# Designing a minibinder for ABC-three component system middle component 7

The target is ABC-three component system middle component 7, from Eubacteriales.

Target sequence: MRFPSKLFHYKETVIYDCNIIMEHLEDEMTILDLYMVCIKKCNGIQSFFDALDLLYAIKKINYNYTTRRISNAKGNNL

Starting binder: MRELIKLIISSLKDFVENLDKYDEEFYFAVYKEMANLLGIEVEPPPPSLSLEERRRYYEKQVNDVFDAYFH

This is the structural model for those sequences.
């Protein structure tokens, strides 16, 4: 994970992409649809998936491998 | 990072399995970008193929990607 501490502005960070994802995530979405709504604001597809990986690791999103839908983990802290 | 690879492959499978539901010309660009993250360059199927022929075309690509990572 890259830390936003040196040559990068906030909007060039993975953390920014995490915020973009959480702003655009509605109900349950495929990753394809989520990327399409985020594409103009995110820092490219590599950063988008790095952000998804982080959000998943800290339990902000869920992913169902059977339905292939990503969802907000609202009220599912713990 | 294996979990990230699984997530990307799952998304590729989603496109293929639901080809009838996606605007194929529009979403192929995203499919190609995801495949490129896994080191695979892909080309669009011939435009004359039927839906099922295009699905099999994409299935071969996804299977090749999966085999490259998981055998």
């Amino acid at each position: 994970m890259r830390f936003p501490s040196k040559l990068f502005h906030y909007k060039e960070t993975v953390i920014y992409d995490c915020n973009i994802i959480m702003e655009h995530l509605e109900d349950e979405m495929t990753i394809l649809d989520l990327y399409m709504v985020c594409i103009k604001k995110c820092n490219g597809i590599q950063s988008f998936f790095d952000a998804l990986d982080l959000l998943y690791a800290i339990k902000k999103i869920n992913y169902n491998y059977t339905t292939r839908r990503i969802s907000n983990a609202k009220g599912n802290n713990l | 990072m294996r979990e990230l690879i699984k997530l990307i492959i799952s998304s590729l499978k989603d496109f293929v399995e639901n080809l009838d539901k996606y605007d194929e010309e529009f979403y192929f660009a995203v499919y190609k970008e995801m495949a490129n993250l896994l080191g695979i360059e892909v080309e669009p199927p011939p435009p004359s193929l039927s839906l099922e022929e295009r699905r099999r075309y994409y299935e071969k690509q996804v299977n090749d990607v999966f085999d490259a990572y998981f055998h």

All structures and binding effects here are model predictions, and experiments might show otherwise.

## Candidate 1

Is the binder with L7→F and F15→L predicted to be stronger or weaker than the starting design?

Prediction: Stronger, so it becomes the incumbent, the best design so far. In the binder's first helix, L7 touched target I31 and Y63. The larger F7 also reaches target F49, L52, D53 and Y56, plausibly filling a mostly hydrophobic pocket. L15 rests against target L32, which F15 only grazed. Either mutation could contribute.

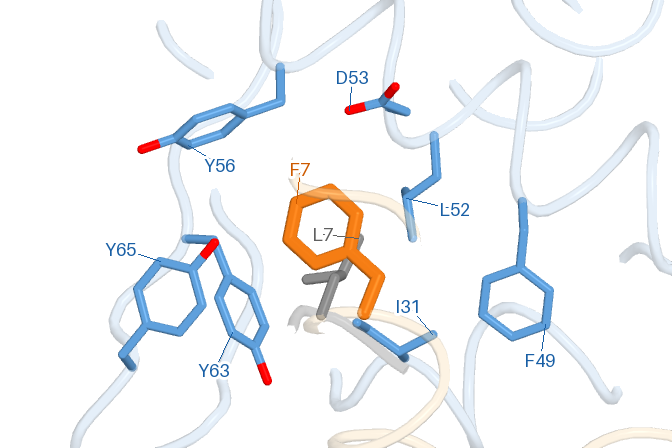
L7→F beside target I31, F49, Y56 and Y63, with the old side chain gray, the new one orange and target residues blue. These views use one predicted model apiece and draw its polar contacts as dashes; the text follows the consensus of the predictions, so the two can differ.

## Candidate 2

Do L4→N, K6→E, D14→T and F26→L weaken or strengthen predicted binding?

Prediction: They weaken it greatly, leaving no reliable pose. Binder D14 had hydrogen-bonded to the backbone of target I31 and L32 and formed a salt bridge with target R68, which uncharged threonine cannot do. Binder L4, K6 and F26 had all supplied packing, so the cause is unresolved.

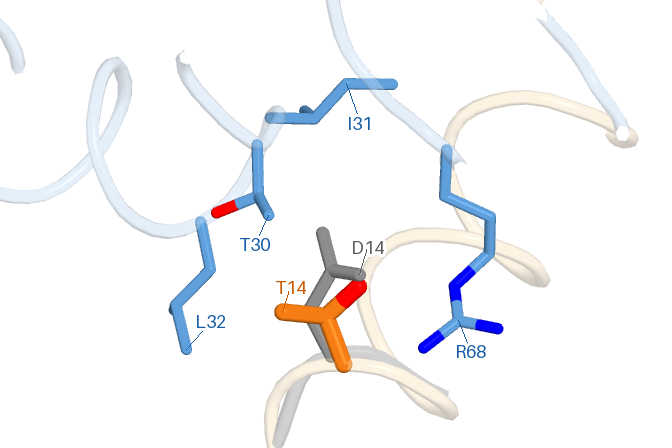
D14→T overlaid on the incumbent's pose, near target T30, I31, L32 and R68.

## Candidate 3

Are K13→L and F26→Q expected to compromise recognition of the target?

Prediction: Yes, severely. Binder L13 lies against target R68 as lysine did, while Q26, in the second helix, nearly loses the contact F26 made with target M36. These modest changes do not explain so large a decline.

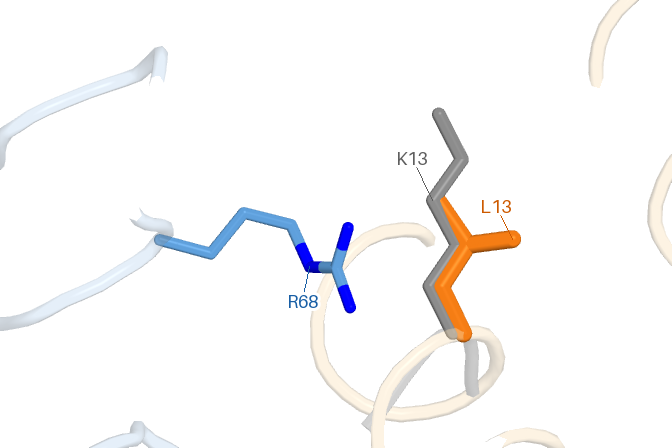
K13→L beside target R68.

## Candidate 4

Judge E33→Y with L37→V: does modelled binding drop?

Prediction: Yes, sharply, and the pose becomes uncertain. In the binder's second helix, E33 touched target I45, and L37 covered target I45, Q46 and F49. A bulky ring paired with a shorter, less helix-friendly valine may fit this surface poorly.

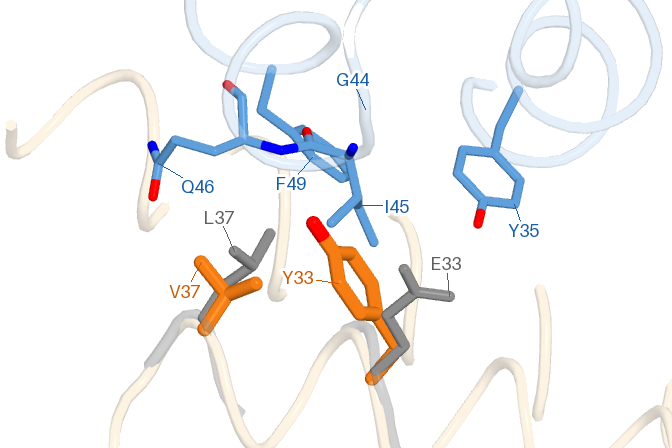
E33→Y and L37→V overlaid on the incumbent's pose, near target Y35, I45, Q46 and F49.

## Candidate 5

Would you expect E3→K and Y22→Q to loosen or tighten the binder's grip?

Prediction: They loosen it greatly, with no dependable pose. Binder E3 had contacted target Y56 and hydrogen-bonded to target D53 and Y65. Binder Y22, in a loop, lay against target M36. Losing either those bonds or the ring could be responsible.

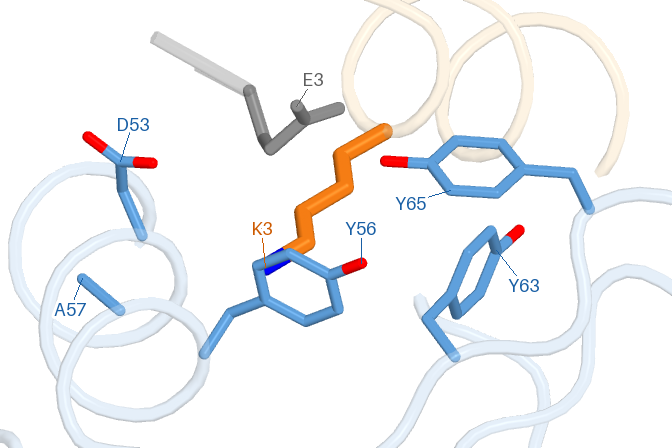
E3→K overlaid on the incumbent's pose, near target D53, Y56 and Y65.

## Candidate 6

Do S11→G and E17→D sacrifice predicted binding strength?

Prediction: No, strength improves, and both mutations join the incumbent. Binder G11 gives up serine's contact with target F49 and just brushes target I31. D17 keeps the salt bridge to target R68, and binder N18 now meets target L32. The smaller residues may let the first helix settle differently, although two polar contacts with target D53 disappear.

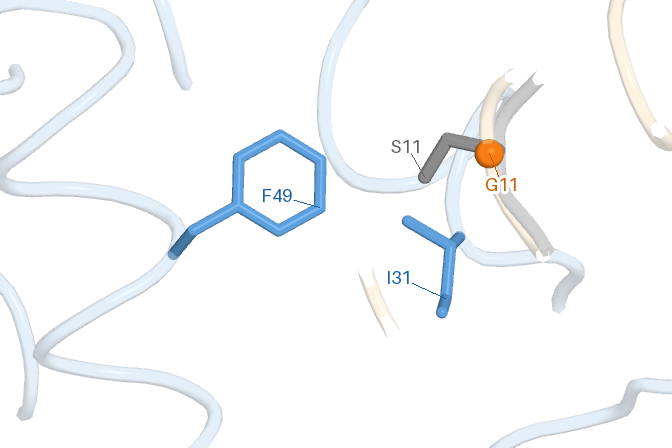
S11→G near target I31 and F49.

## Candidate 7

Which better describes the predicted binding with S10→D, D17→E, N18→S and E33→S: stronger or weaker?

Prediction: Much weaker, with no trustworthy pose. Binder S10 and E33 had hydrogen-bonded to target Y63 and Y35, respectively, while D17 paired with target R68 and N18 touched target L32. Placing a charge beside target Y63 may be costly, but no mutation is isolated.

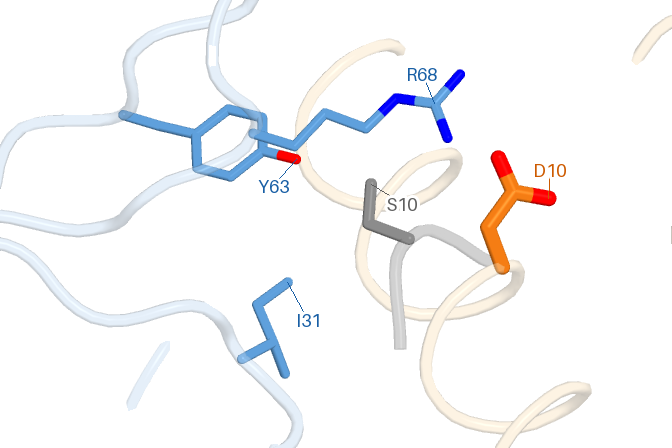
S10→D near target I31, Y63 and R68.

## Candidate 8

Do E3→R and M34→F weaken or strengthen modelled binding?

Prediction: They weaken it drastically, and the binder cannot be placed reliably. Arginine reverses the charge where binder E3 hydrogen-bonded to target Y65. Phenylalanine puts a rigid ring where flexible M34 met target Y35, I45 and F49. Without a pose, the cause is unclear.

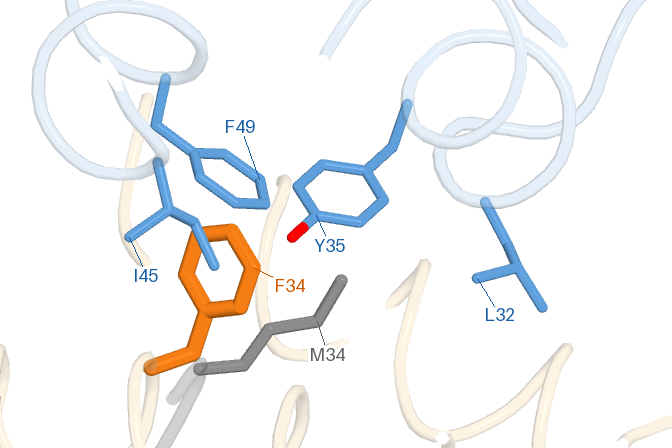
M34→F overlaid on the incumbent's pose, near target Y35, I45 and F49.

## Candidate 9

Are E3→R, F26→E, M34→F and N36→G expected to compromise recognition?

Prediction: No, recognition improves, and all four enter the incumbent. Binder R3 trades the hydrogen bond to target Y65 for a salt bridge with target D53, while F34 keeps methionine's hydrophobic partners.

Only F26→E and N36→G distinguish this from candidate 8, so one or both make the difference. Yet binder E26 scarcely reaches target M36, and binder position 36 has no consistent contact before or after. The contacts do not explain the reversal.

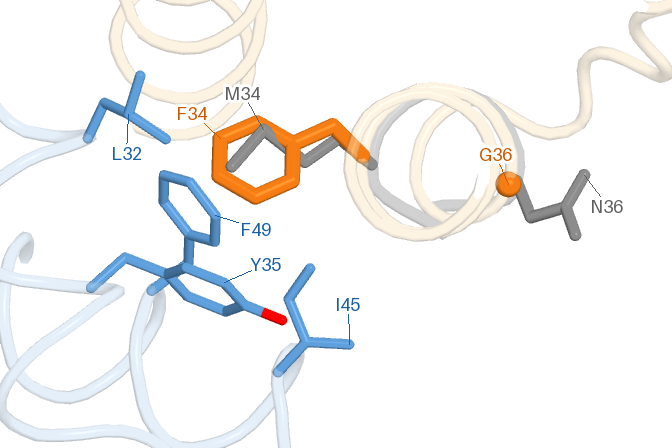
M34→F and N36→G, shown with target L32, Y35, I45 and F49.

## Candidate 10

Judge F7→Y, K13→R, D14→N and Y22→I: does predicted binding drop?

Prediction: Yes, steeply, leaving the pose in doubt. Tyrosine adds a hydroxyl to the tightly surrounded binder F7, and N14 lacks the charge that paired with target R68. Both are plausible costs, though R13 could also repel target R68, and I22 replaces a ring that touched target L32 and M36.

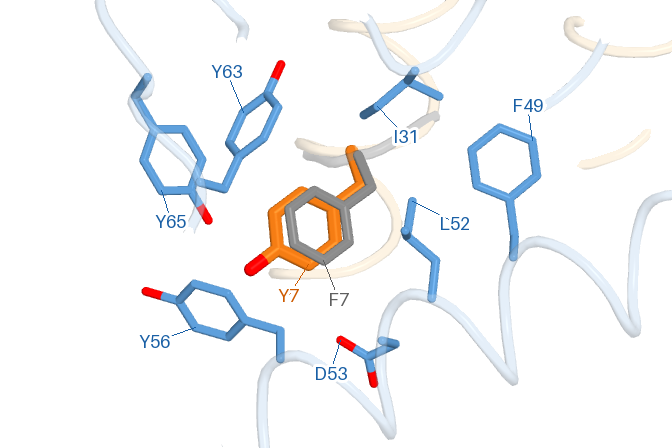
F7→Y overlaid on the incumbent's pose, among target I31, F49, L52, Y56 and Y63.

## Candidate 11

Would you expect I8→L and D17→E to loosen or tighten the grip?

Prediction: They loosen it. Binder L8 still touches target F49, and E17 still pairs with target R68. Side-chain shape or length may matter, but the unchanged partners offer no explanation.

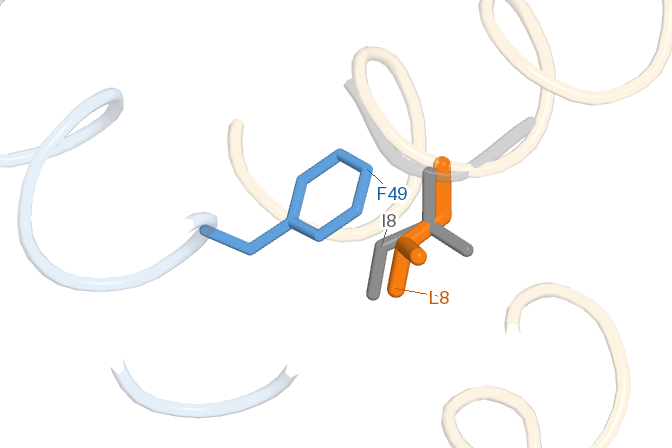
I8→L beside target F49.

## Candidate 12

Do R3→E and D17→E sacrifice modelled binding strength?

Prediction: Yes, strength falls. Binder position 3 regains its hydrogen bond to target Y65 but loses the salt bridge with target D53, and binder F7 loses touch with target Y65. That exchange may be unfavorable, but E17, still paired with target R68, could also be responsible.

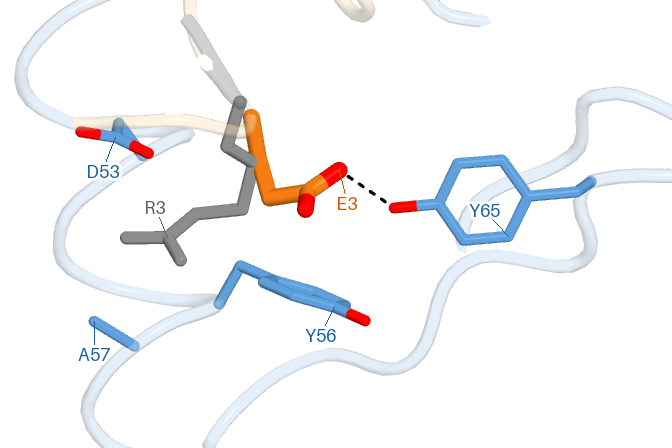
R3→E near target D53, Y56 and Y65.

## Candidate 13

With D17→E and E33→Y, is the binder predicted to be stronger or weaker?

Prediction: Weaker. Binder E33 only grazed target I45, and Y33 merely skims target Y35 and I45. E17 retains its salt bridge. Every candidate carrying D17→E has declined, suggesting that shorter aspartate suits target R68 better, though the mutation never appears alone.

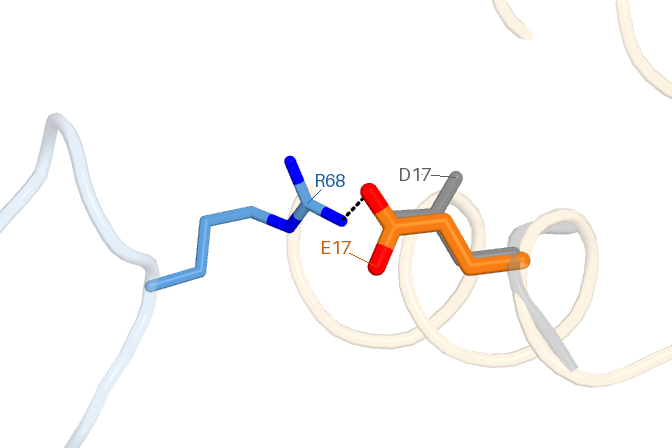
D17→E beside target R68.

## Candidate 14

Do R3→Y, K13→E, E26→I and F34→W weaken or strengthen predicted binding?

Prediction: They weaken it greatly, and no convincing pose emerges. Binder Y3 cannot form a salt bridge with target D53, and W34 may be too large for the space by target Y35, I45 and F49. The mutations facing target R68 and M36, at binder positions 13 and 26, may also contribute.

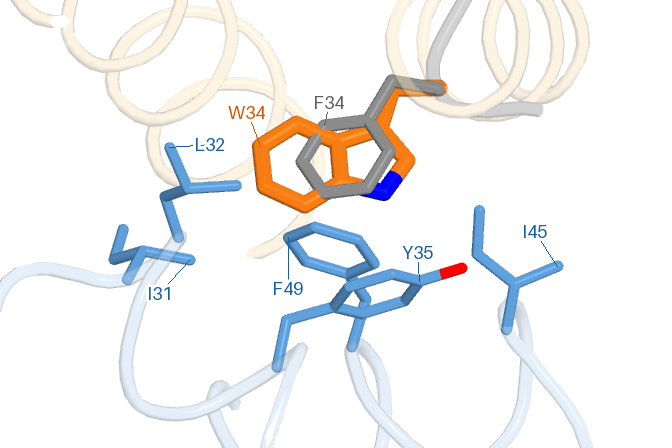
F34→W near target Y35, I45 and F49.

## Candidate 15

Are Y22→F and L37→V expected to compromise recognition?

Prediction: No, recognition is about the same, and the incumbent stays. Binder F22 still lies against target L32 and M36, suggesting that the hydroxyl is dispensable. V37 loses target Q46 but keeps I45 and F49. Valine is therefore tolerated in this setting, despite its presence in candidate 4.

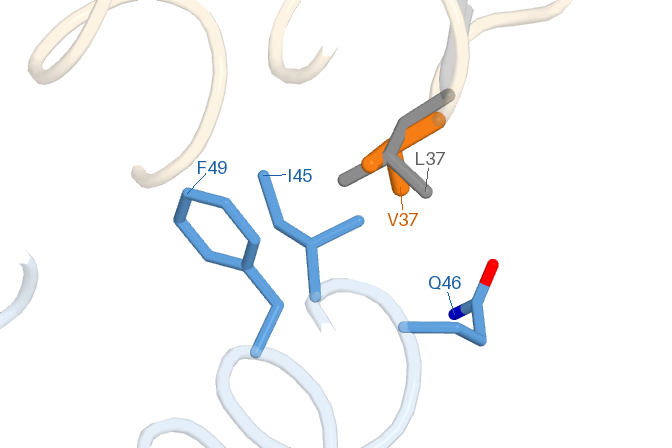
L37→V near target I45, Q46 and F49.

## Candidate 16

Judge L4→S with D17→T: does modelled binding drop?

Prediction: Yes, heavily. Binder S4 makes a backbone hydrogen bond with target D53 but loses leucine's packing against target F49. T17 offers target R68 a hydrogen bond in place of a salt bridge. Binder R3 also switches from target D53 to D50, hinting at a shifted helix.

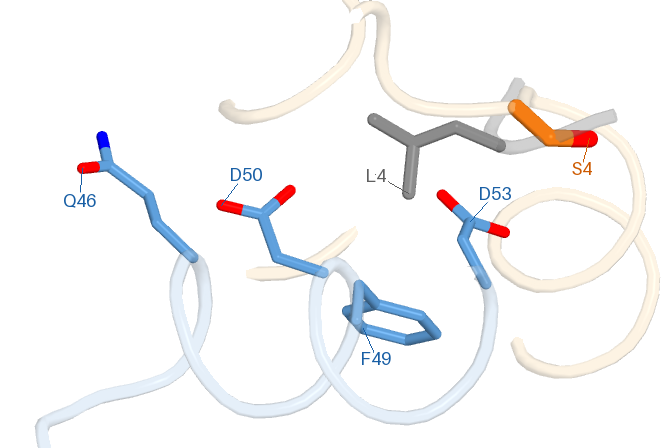
L4→S near target F49, D50 and D53.

## The final design

Candidate 9 is the best overall, with a confidently modelled interface and far better predicted binding than the start. It carries E3→R, L7→F, S11→G, F15→L, E17→D, F26→E, M34→F and N36→G.

Final sequence: MRRLIKFIISGLKDLVDNLDKYDEEEYFAVYKEFAGLLGIEVEPPPPSLSLEERRRYYEKQVNDVFDAYFH

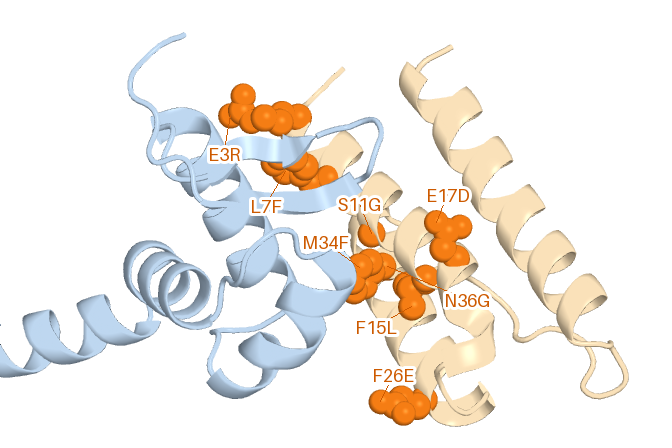
The final complex, with the target pale blue, the binder pale orange and side chains that differ from the start as orange spheres.

## What the target wants

The predictions favor a hydrophobic center. Binder F7 sits among target I31, F49, L52, Y56 and Y63, while binder L4, I8, F34 and L37 help cover target F49. Binder L15 and an aromatic ring at position 22 cover target L32. Phenylalanine at 22 and valine at 37 are tolerated together.

Around this center, the predictions favor complementary polar groups: binder aspartates at 14 and 17 facing target R68, serine at 10 bonding to target Y63, and a tiny glycine at 11. Binder R3 pairs with target D53, but R3 and F34 improve the design only in the company of E26 and G36.

The predictions argue against polar residues at binder position 4, losing the charge at 14 or 17, lengthening D17, and enlarging F7 or F34. Because every candidate combines mutations, these preferences remain inferences.